Side-chain replacements in a minibinder designed against a DUF5830 family protein

The target was a DUF5830 family protein from Haloarchaeobius.

Target sequence: MAHERVELGVELLSKLEDDELALAEAMDRIETVTRDPATVREILDTAVMRGVIEREDGVVLTTSSGGYVSQSGDVVRREGDFECRRCGASISTGHFIELESGELGPFGPECVRKVTGRD

Starting binder sequence: QPELSREERDRLLRELAEALLEAADSGDEDAFEAAWLALLSLRAAIRNRDVWREVRDEDYDVKDRAWRIWLEARRRRQ

Predicted structure:
């Protein structure tokens, strides 16, 4: 269970469009994967260990940026009664990020752009 | 496992928010990460949905402000 969340979080970090993020920005996105503090640390540590990110003075440097940014079709929409995983707002259309390791969501339209780095 | 009173929780949220903002301004990454994870832990323990929504809104504002302060402080150091 926690291992599956770790893989999902590391995969999310590997597919961000940003070249670099503040640690705060990276943690905000990781919080959409898991709200367990130990798992958050494990995602960060595992991502560093695998070379997906580097950490330097509060900055997270991504090493995979630009590789598969054409994966925008990996966001699917569903109608329902949801709460956004990032901001907690009630939404009627949930945006879900489809990753090889699993599905992340639901998100509102603004939050899904922030999590994927498509601002 | 015992739950914090509303008053104790609100005090801790304020103290952790202040710690987060101070860490952002000083560029202390270890302190920033610790405060962020503590806020996450406290928020995750809230079971009442109305309380959770209220805390979430405040938490989101604090984190957004902390983010902006960190970026500004980092720019000053370069």
């Amino acid at each position: 269970m926690a291992h599956e969340r770790v893989e999902l979080g590391v995969e999310l970090l590997s597919k961000l469009e940003d070249d670099e993020l503040a640690l705060a920005e990276a943690m905000d996105r990781i919080e959409t994967v898991t709200r367990d503090p130990a798992t958050v640390r494990e995602i960060l540590d595992t991502a560093v260990m695998r070379g997906v990110i580097e950490r330097e003075d509060g900055v997270v440097l991504t090493t995979s940026s630009g590789g598969y940014v054409s994966q925008s079709g990996d966001v699917v929409r569903r109608e329902g009664d949801f709460e956004c995983r990032r901001c907690g707002a009630s939404i009627s259309t949930g945006h879900f990020i489809e990753l090889e390791s699993g599905e992340l969501g639901p998100f509102g339209p603004e939050c899904v752009r922030k999590v994927t780095g498509r601002d | 496992q015992p739950e914090l009173s509303r008053e104790e929780r609100d005090r801790l949220l304020r103290e952790l928010a202040e710690a987060l903002l101070e860490a952002a301004d000083s560029g202390d990454e270890d302190a920033f990460e610790a405060a962020w994870l503590a806020l996450l832990s406290l928020r995750a323990a809230i079971r009442n949905r109305d309380v959770w929504r209220e805390v979430r809104d405040e938490d989101y504002d604090v984190k957004d402000r902390a983010w902006r302060i960190w970026l500004e402080a980092r720019r000053r150091r370069q």

All structures and binding outcomes described here were predicted by computation, and none was measured.

The first candidate combined L37Y with S41L, and the prediction was that binding went down. Binder L37, on helix 2, had rested against target M27, P37, V40 and R41, while binder S41 only grazed target P37. The candidate could not be placed reliably, possibly because the larger side chains crowded this mostly nonpolar patch. The starting design remained the parent sequence.

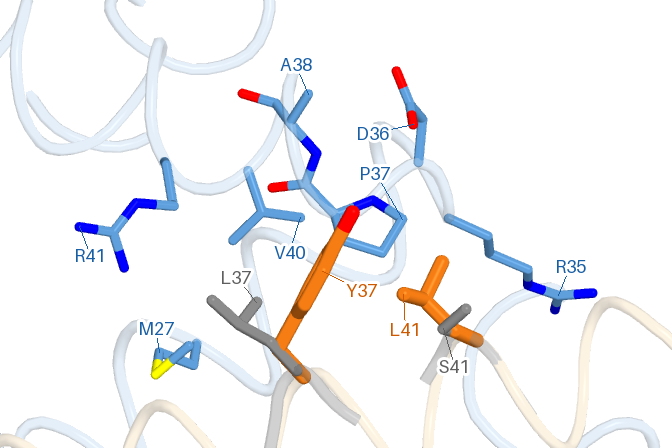
L37Y and S41L near target M27, P37, V40 and R41, with old side chains in gray, new ones in orange and target residues in blue. Dashes in these pictures mark polar contacts in a single prediction; some don't hold up in repeat predictions, and the text doesn't count them.

Due to L37A and W70Y, the modelled interaction was undermined. Alanine removed most of the side chain that had met the patch around target V40, and tyrosine shrank the helix 3 ring that had lain on target G58. No dependable binding mode emerged, and either loss of surface could have been responsible.

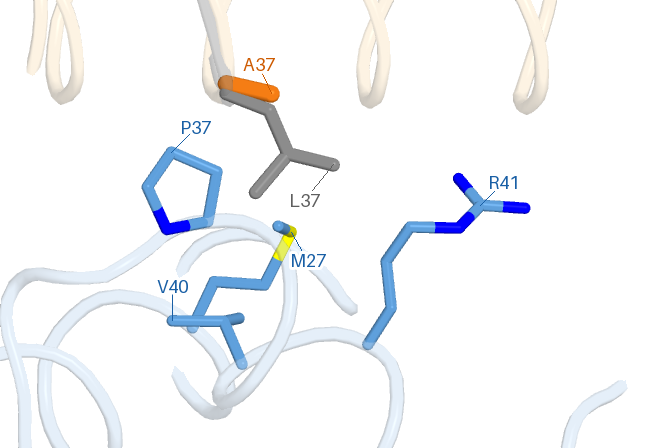
L37A beside target M27, P37, V40 and R41.

Following E29R and L40Q, the complex was predicted to be less stable. Binder E29 had formed a salt bridge with target R55 and a hydrogen bond to the target G58 backbone, and binder L40 had touched target E31, R35 and P37. The new geometry was uncertain, but charge reversal and added polarity were both plausible costs.

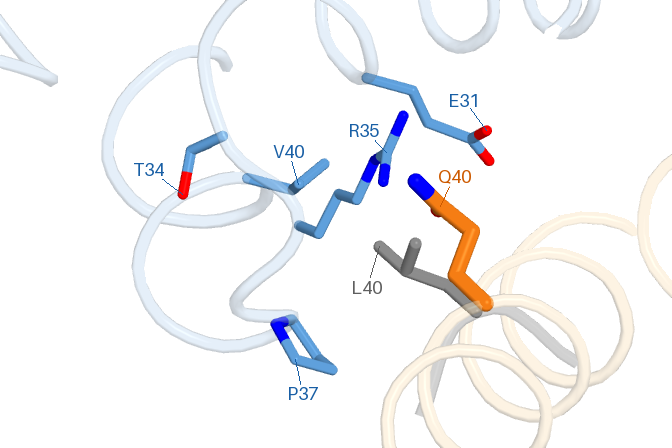
L40Q beside target E31, R35 and P37.

F32W, placed alone in the parent sequence, shifted computed binding unfavorably. Binder F32 had leaned on target A24. The larger indole may have fitted poorly among its neighbors in this sequence, although the model was too uncertain to show how.

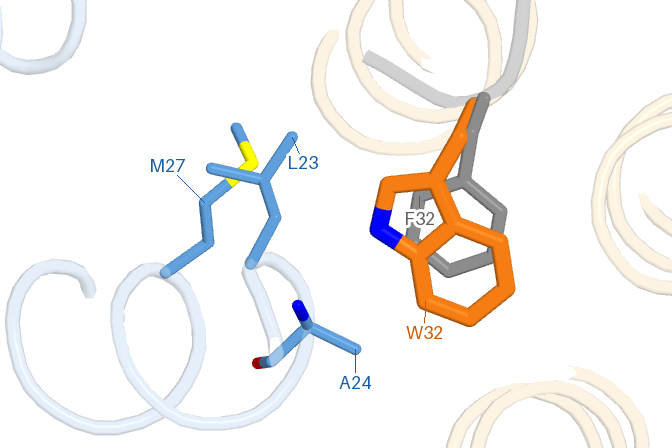
F32W beside target L23, A24 and M27.

For D30E with E33L, the prediction was that binding went up. Binder D30 had lacked a steady partner, whereas the longer E30 reached target R41 and R55, taking over the salt bridges of binder E33. The new L33 lay against target M27, R41 and L44. The pair seemingly added nonpolar packing while preserving charge pairing, outweighing losses that included the bridge from binder R74 to target E20. This candidate became the parent sequence.

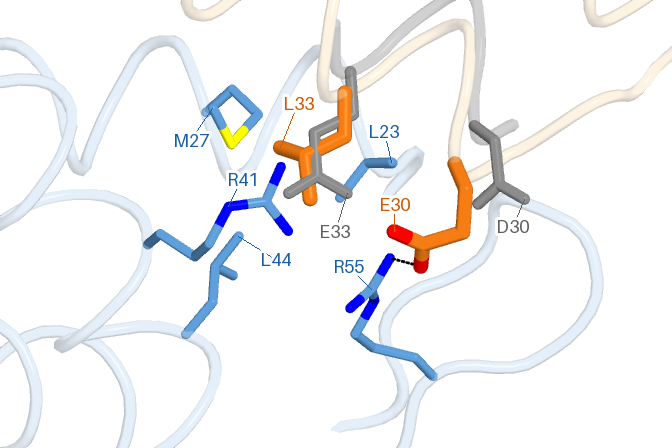
D30E and E33L with target M27, R41, L44 and R55.

Owing to E29D and L37K, the predicted interaction was severely undermined, and no clear arrangement was found. The shorter aspartate may have fallen short of target R55, and lysine brought a positive charge to where leucine had met target V40 and R41.

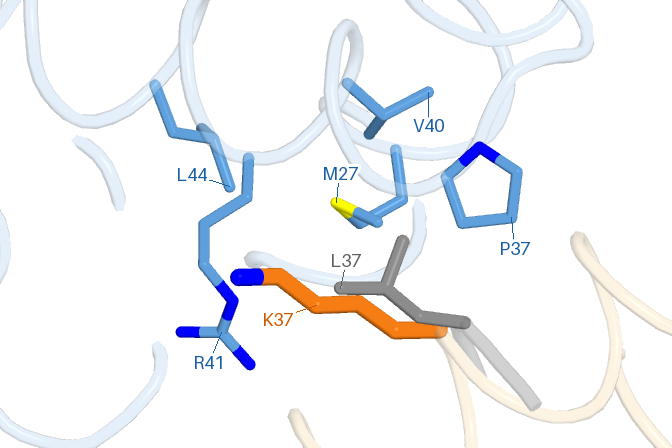
L37K near target M27, P37, V40 and R41.

After W70Y alone, the modelled complex was far less stable. Binder W70 had covered target D57 and G58, and the tyrosine candidate had no reliable placement. Glycine leaves the backbone exposed, so this loop probably suited the broad face of an indole better than a smaller ring.

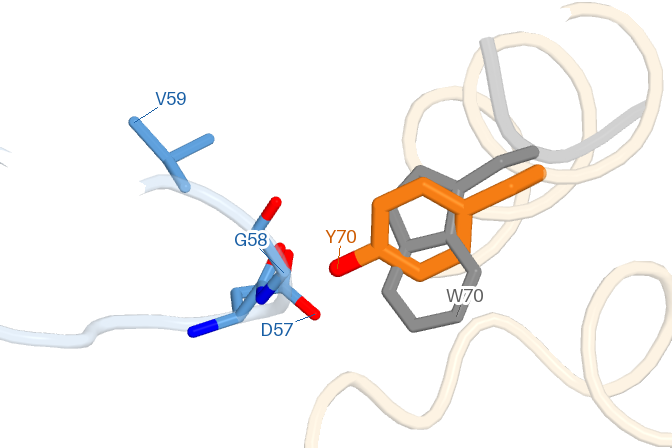
W70Y beside target D57, G58 and V59.

F32W and W36D, introduced together into the parent sequence, shifted predicted binding very favorably. Binder W32 kept the contact with target A24 and added target L23. Binder W36 had touched target A24, M27 and E31, with a hydrogen bond to the last, whereas D36 merely sat near the like charge of target E31. Elsewhere, binder L33 reached target L23, binder W52 met target C87, and binder W70 gained a hydrogen bond to target D57. Since F32W alone had been unfavorable in the starting design, removing the bulky residue one helical turn away may have made room for it, although W36D was never tested alone. Both replacements were carried forward.

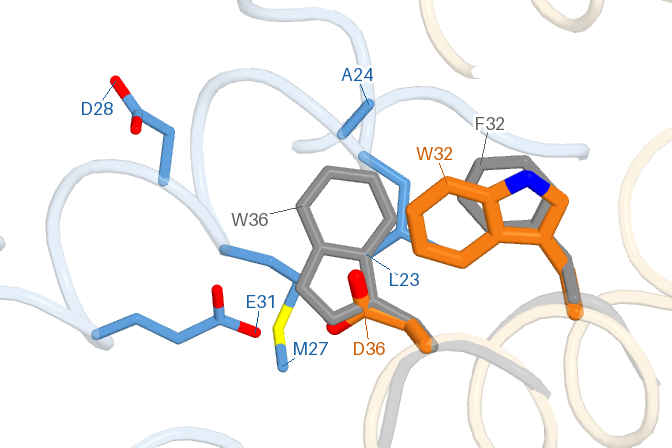
F32W and W36D with target L23, A24, M27 and E31.

The computed result for E29Q was that binding fell sharply. Binder Q29 touched target L23 and G58 but lacked the glutamate's salt bridge to target R55 and its hydrogen bonds to the backbone of target D57 and G58. Binder W70 and R74 also lost their polar links to target D57. As the two side chains are similar in size, the carboxylate appeared to anchor the binder at this loop.

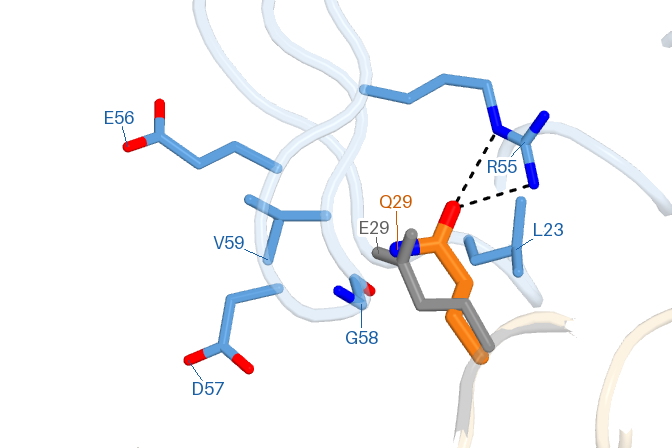
E29Q with target L23, R55, D57 and G58.

Due to E30D and A44I, the modelled interaction was greatly weakened, leaving no trustworthy geometry. Shortening binder E30 probably compromised its bridges to target R41 and R55. Binder A44 had only brushed target R35, and the bulk of isoleucine there may also have contributed.

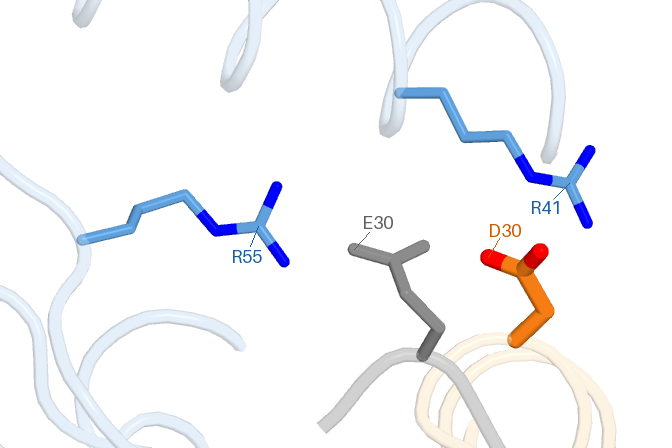
E30D with target R41 and R55.

Following R43I and R49I, the complex was expected to be much less stable. Binder R43 and R49 had paired with target E31 and E83, respectively. The candidate's position was unresolved, but isoleucine could supply neither salt bridge, which likely explained the decline.

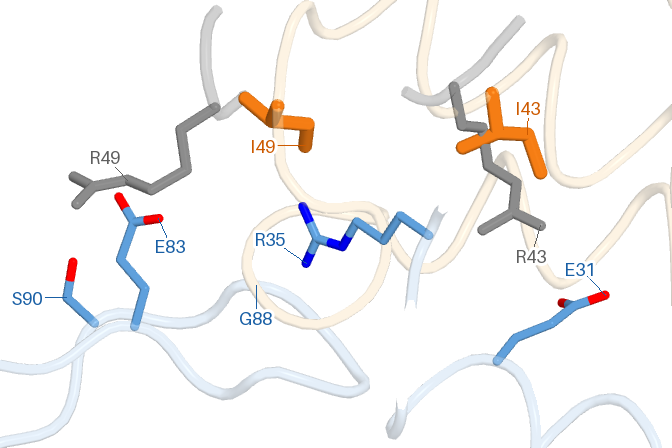
R43I and R49I near target E31, R35, E83 and S90.

D36Y, when placed in the parent sequence, moved predicted binding unfavorably. Tyrosine removed the like-charge pairing with target E31 and made packing contacts and hydrogen bonds with target M27 and E31. Binder K63 also gained a bridge to target E31, while binder W52 lost target C87. These mostly attractive changes did not explain the result, though it fitted the idea that a large ring at position 36 competed for space with binder W32.

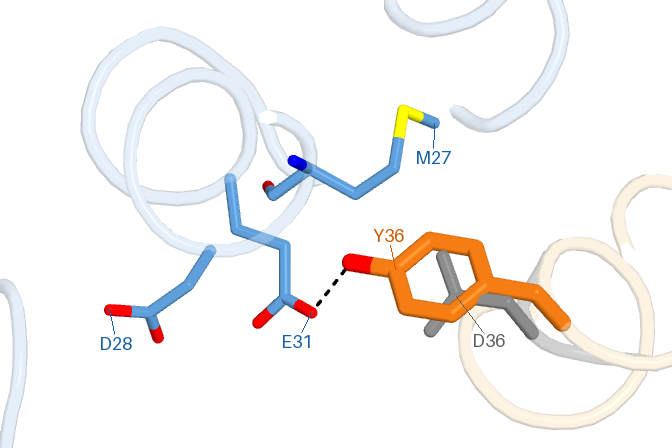
D36Y with target M27, D28 and E31.

For K63M with W67Y, the prediction was that binding dropped steeply, and no settled orientation was obtained. Binder K63 had made only marginal contact with target A24 and E31, whereas binder W67 had rested on target A22 and V59. Either the smaller ring or the loss of positive charge near an acidic residue could have mattered.

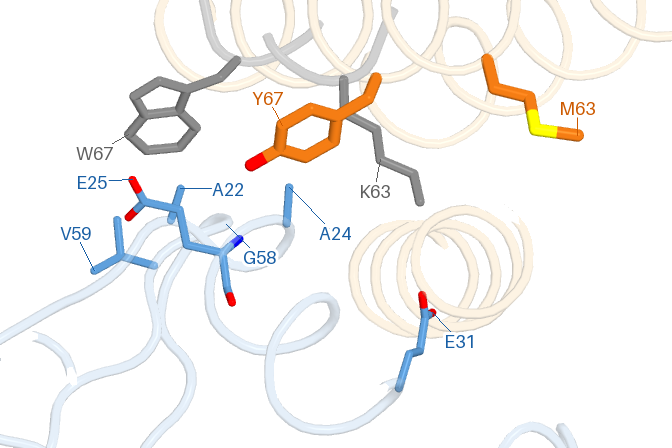
K63M and W67Y near target A22, A24, E31 and V59.

As a result of L37D and R74E, the computed interaction was badly undermined. The binder adopted a different pose, in which D37 had no consistent partner in place of leucine's contacts with target P37 and V40. Binder R74 had paired with target D57, but E74 paired with target R41. Acids probably suited neither original site, one being nonpolar and the other already negative.

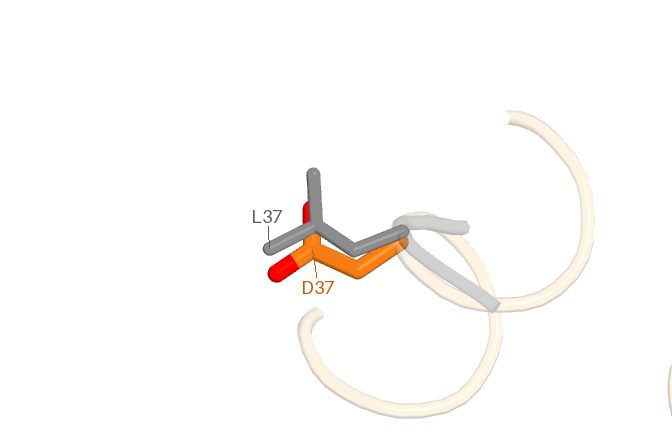
L37D, with the parent binder superimposed on the candidate's pose.

Following R53W, the predicted complex was far less stable. Binder R53 had lain against target G88 and hydrogen-bonded to its backbone. The candidate could not be positioned with confidence, and a rigid indole may have been unable to approach this loop as the flexible arginine had.

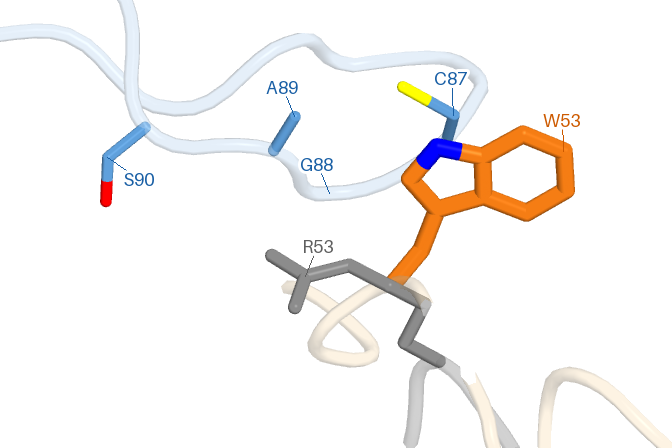
R53W beside target C87, G88, A89 and S90.

Placing E29K and E30D in the parent sequence shifted modelled binding very unfavorably. No credible arrangement was found, presumably because lysine would repel target R55, the former partner of binder E29, and aspartate would have less reach than binder E30 toward target R41 and R55.

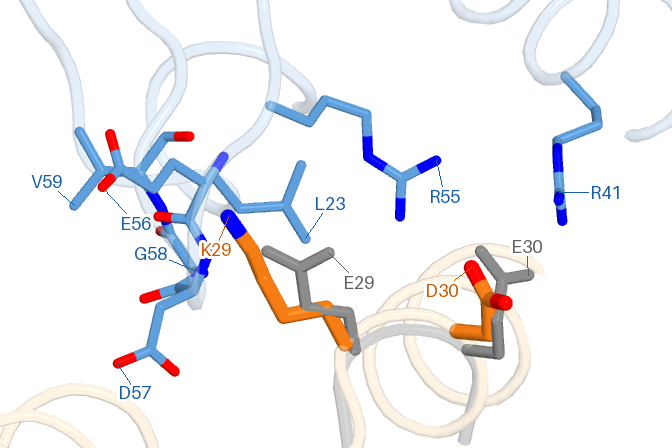
E29K and E30D near target R41, R55, D57 and G58.

For Y60K, the prediction was that binding rose. Binder Y60 had hydrogen-bonded to target D28 and leaned on target R86. K60 kept neither contact and sat near the like charge of target R86, while binder R56 gained packing against that arginine. Removing the ring may have let R56 settle closer, but the contacts did not clearly account for the gain. The replacement was retained in the parent sequence.

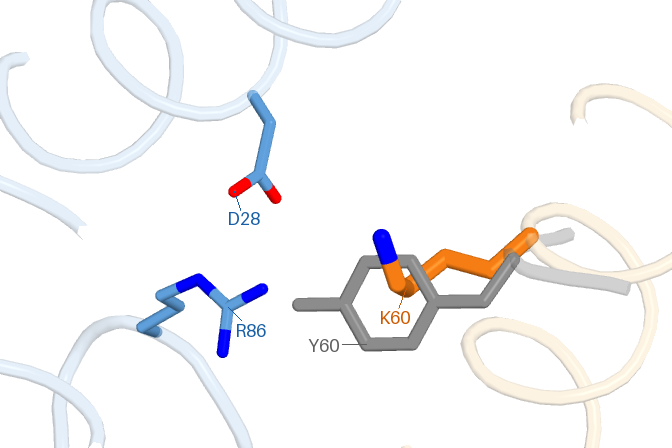
Y60K with target D28 and R86.

Due to R43I and W67D, the predicted interaction was heavily undermined, and the binder's placement became uncertain. Binder R43 had bridged to target E31, and binder W67 had covered target A22, G58 and V59. Losing the ion pair and setting a small acid against a nonpolar surface were both likely penalties.

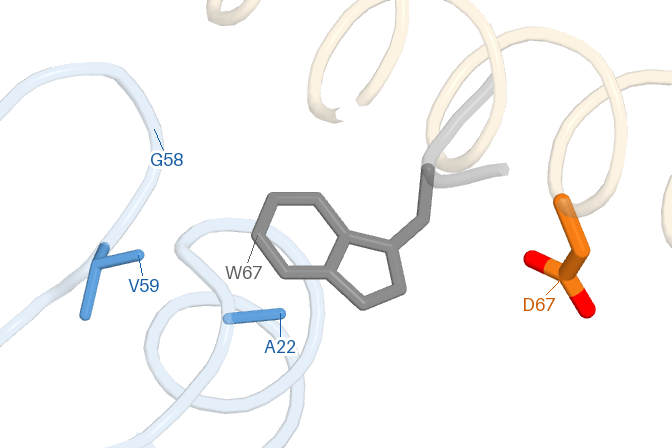
W67D beside target A22, G58 and V59.

The best design overall carried D30E, F32W, E33L, W36D and Y60K. Its interface was modelled with confidence, and it was predicted to bind far better than the starting design.

Final binder sequence: QPELSREERDRLLRELAEALLEAADSGDEEAWLAADLALLSLRAAIRNRDVWREVRDEDKDVKDRAWRIWLEARRRRQ

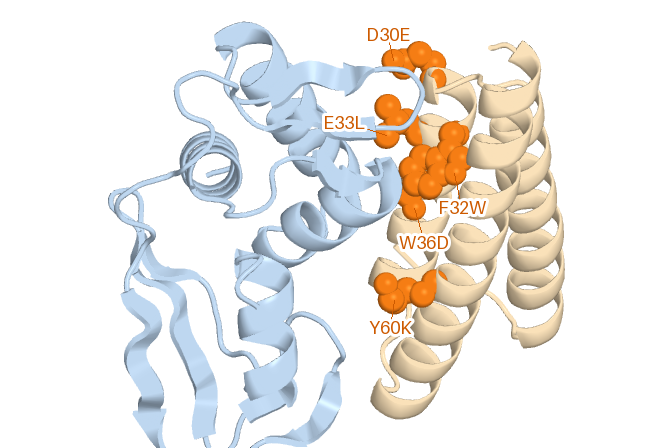
The final complex, with the target in pale blue, the binder in pale orange and the replaced side chains as orange spheres.

Taken together, the predictions favored a nonpolar face on binder helix 2, with W32, L33, L37 and L40 covering target L23, A24, M27, P37, V40 and L44. Complementary charges bordered this face: glutamates at binder positions 29 and 30 for target R55 and R41, and arginines at binder positions 43 and 49 for target E31 and E83. Alongside W32, the small aspartate was preferred to tyrosine at binder position 36, despite making fewer contacts.

On helix 3, the models favored W67, W70 and R74 around target D57 to V59, arginine at position 53 against target G88, and lysine over tyrosine at position 60. Single replacements argued most directly against neutralizing binder E29, shrinking W70 or exchanging R53 for tryptophan. Paired replacements, in which the cause was less certain, also argued against shortening binder E30, replacing L37 or W67, and removing the arginines that met the target's acidic residues.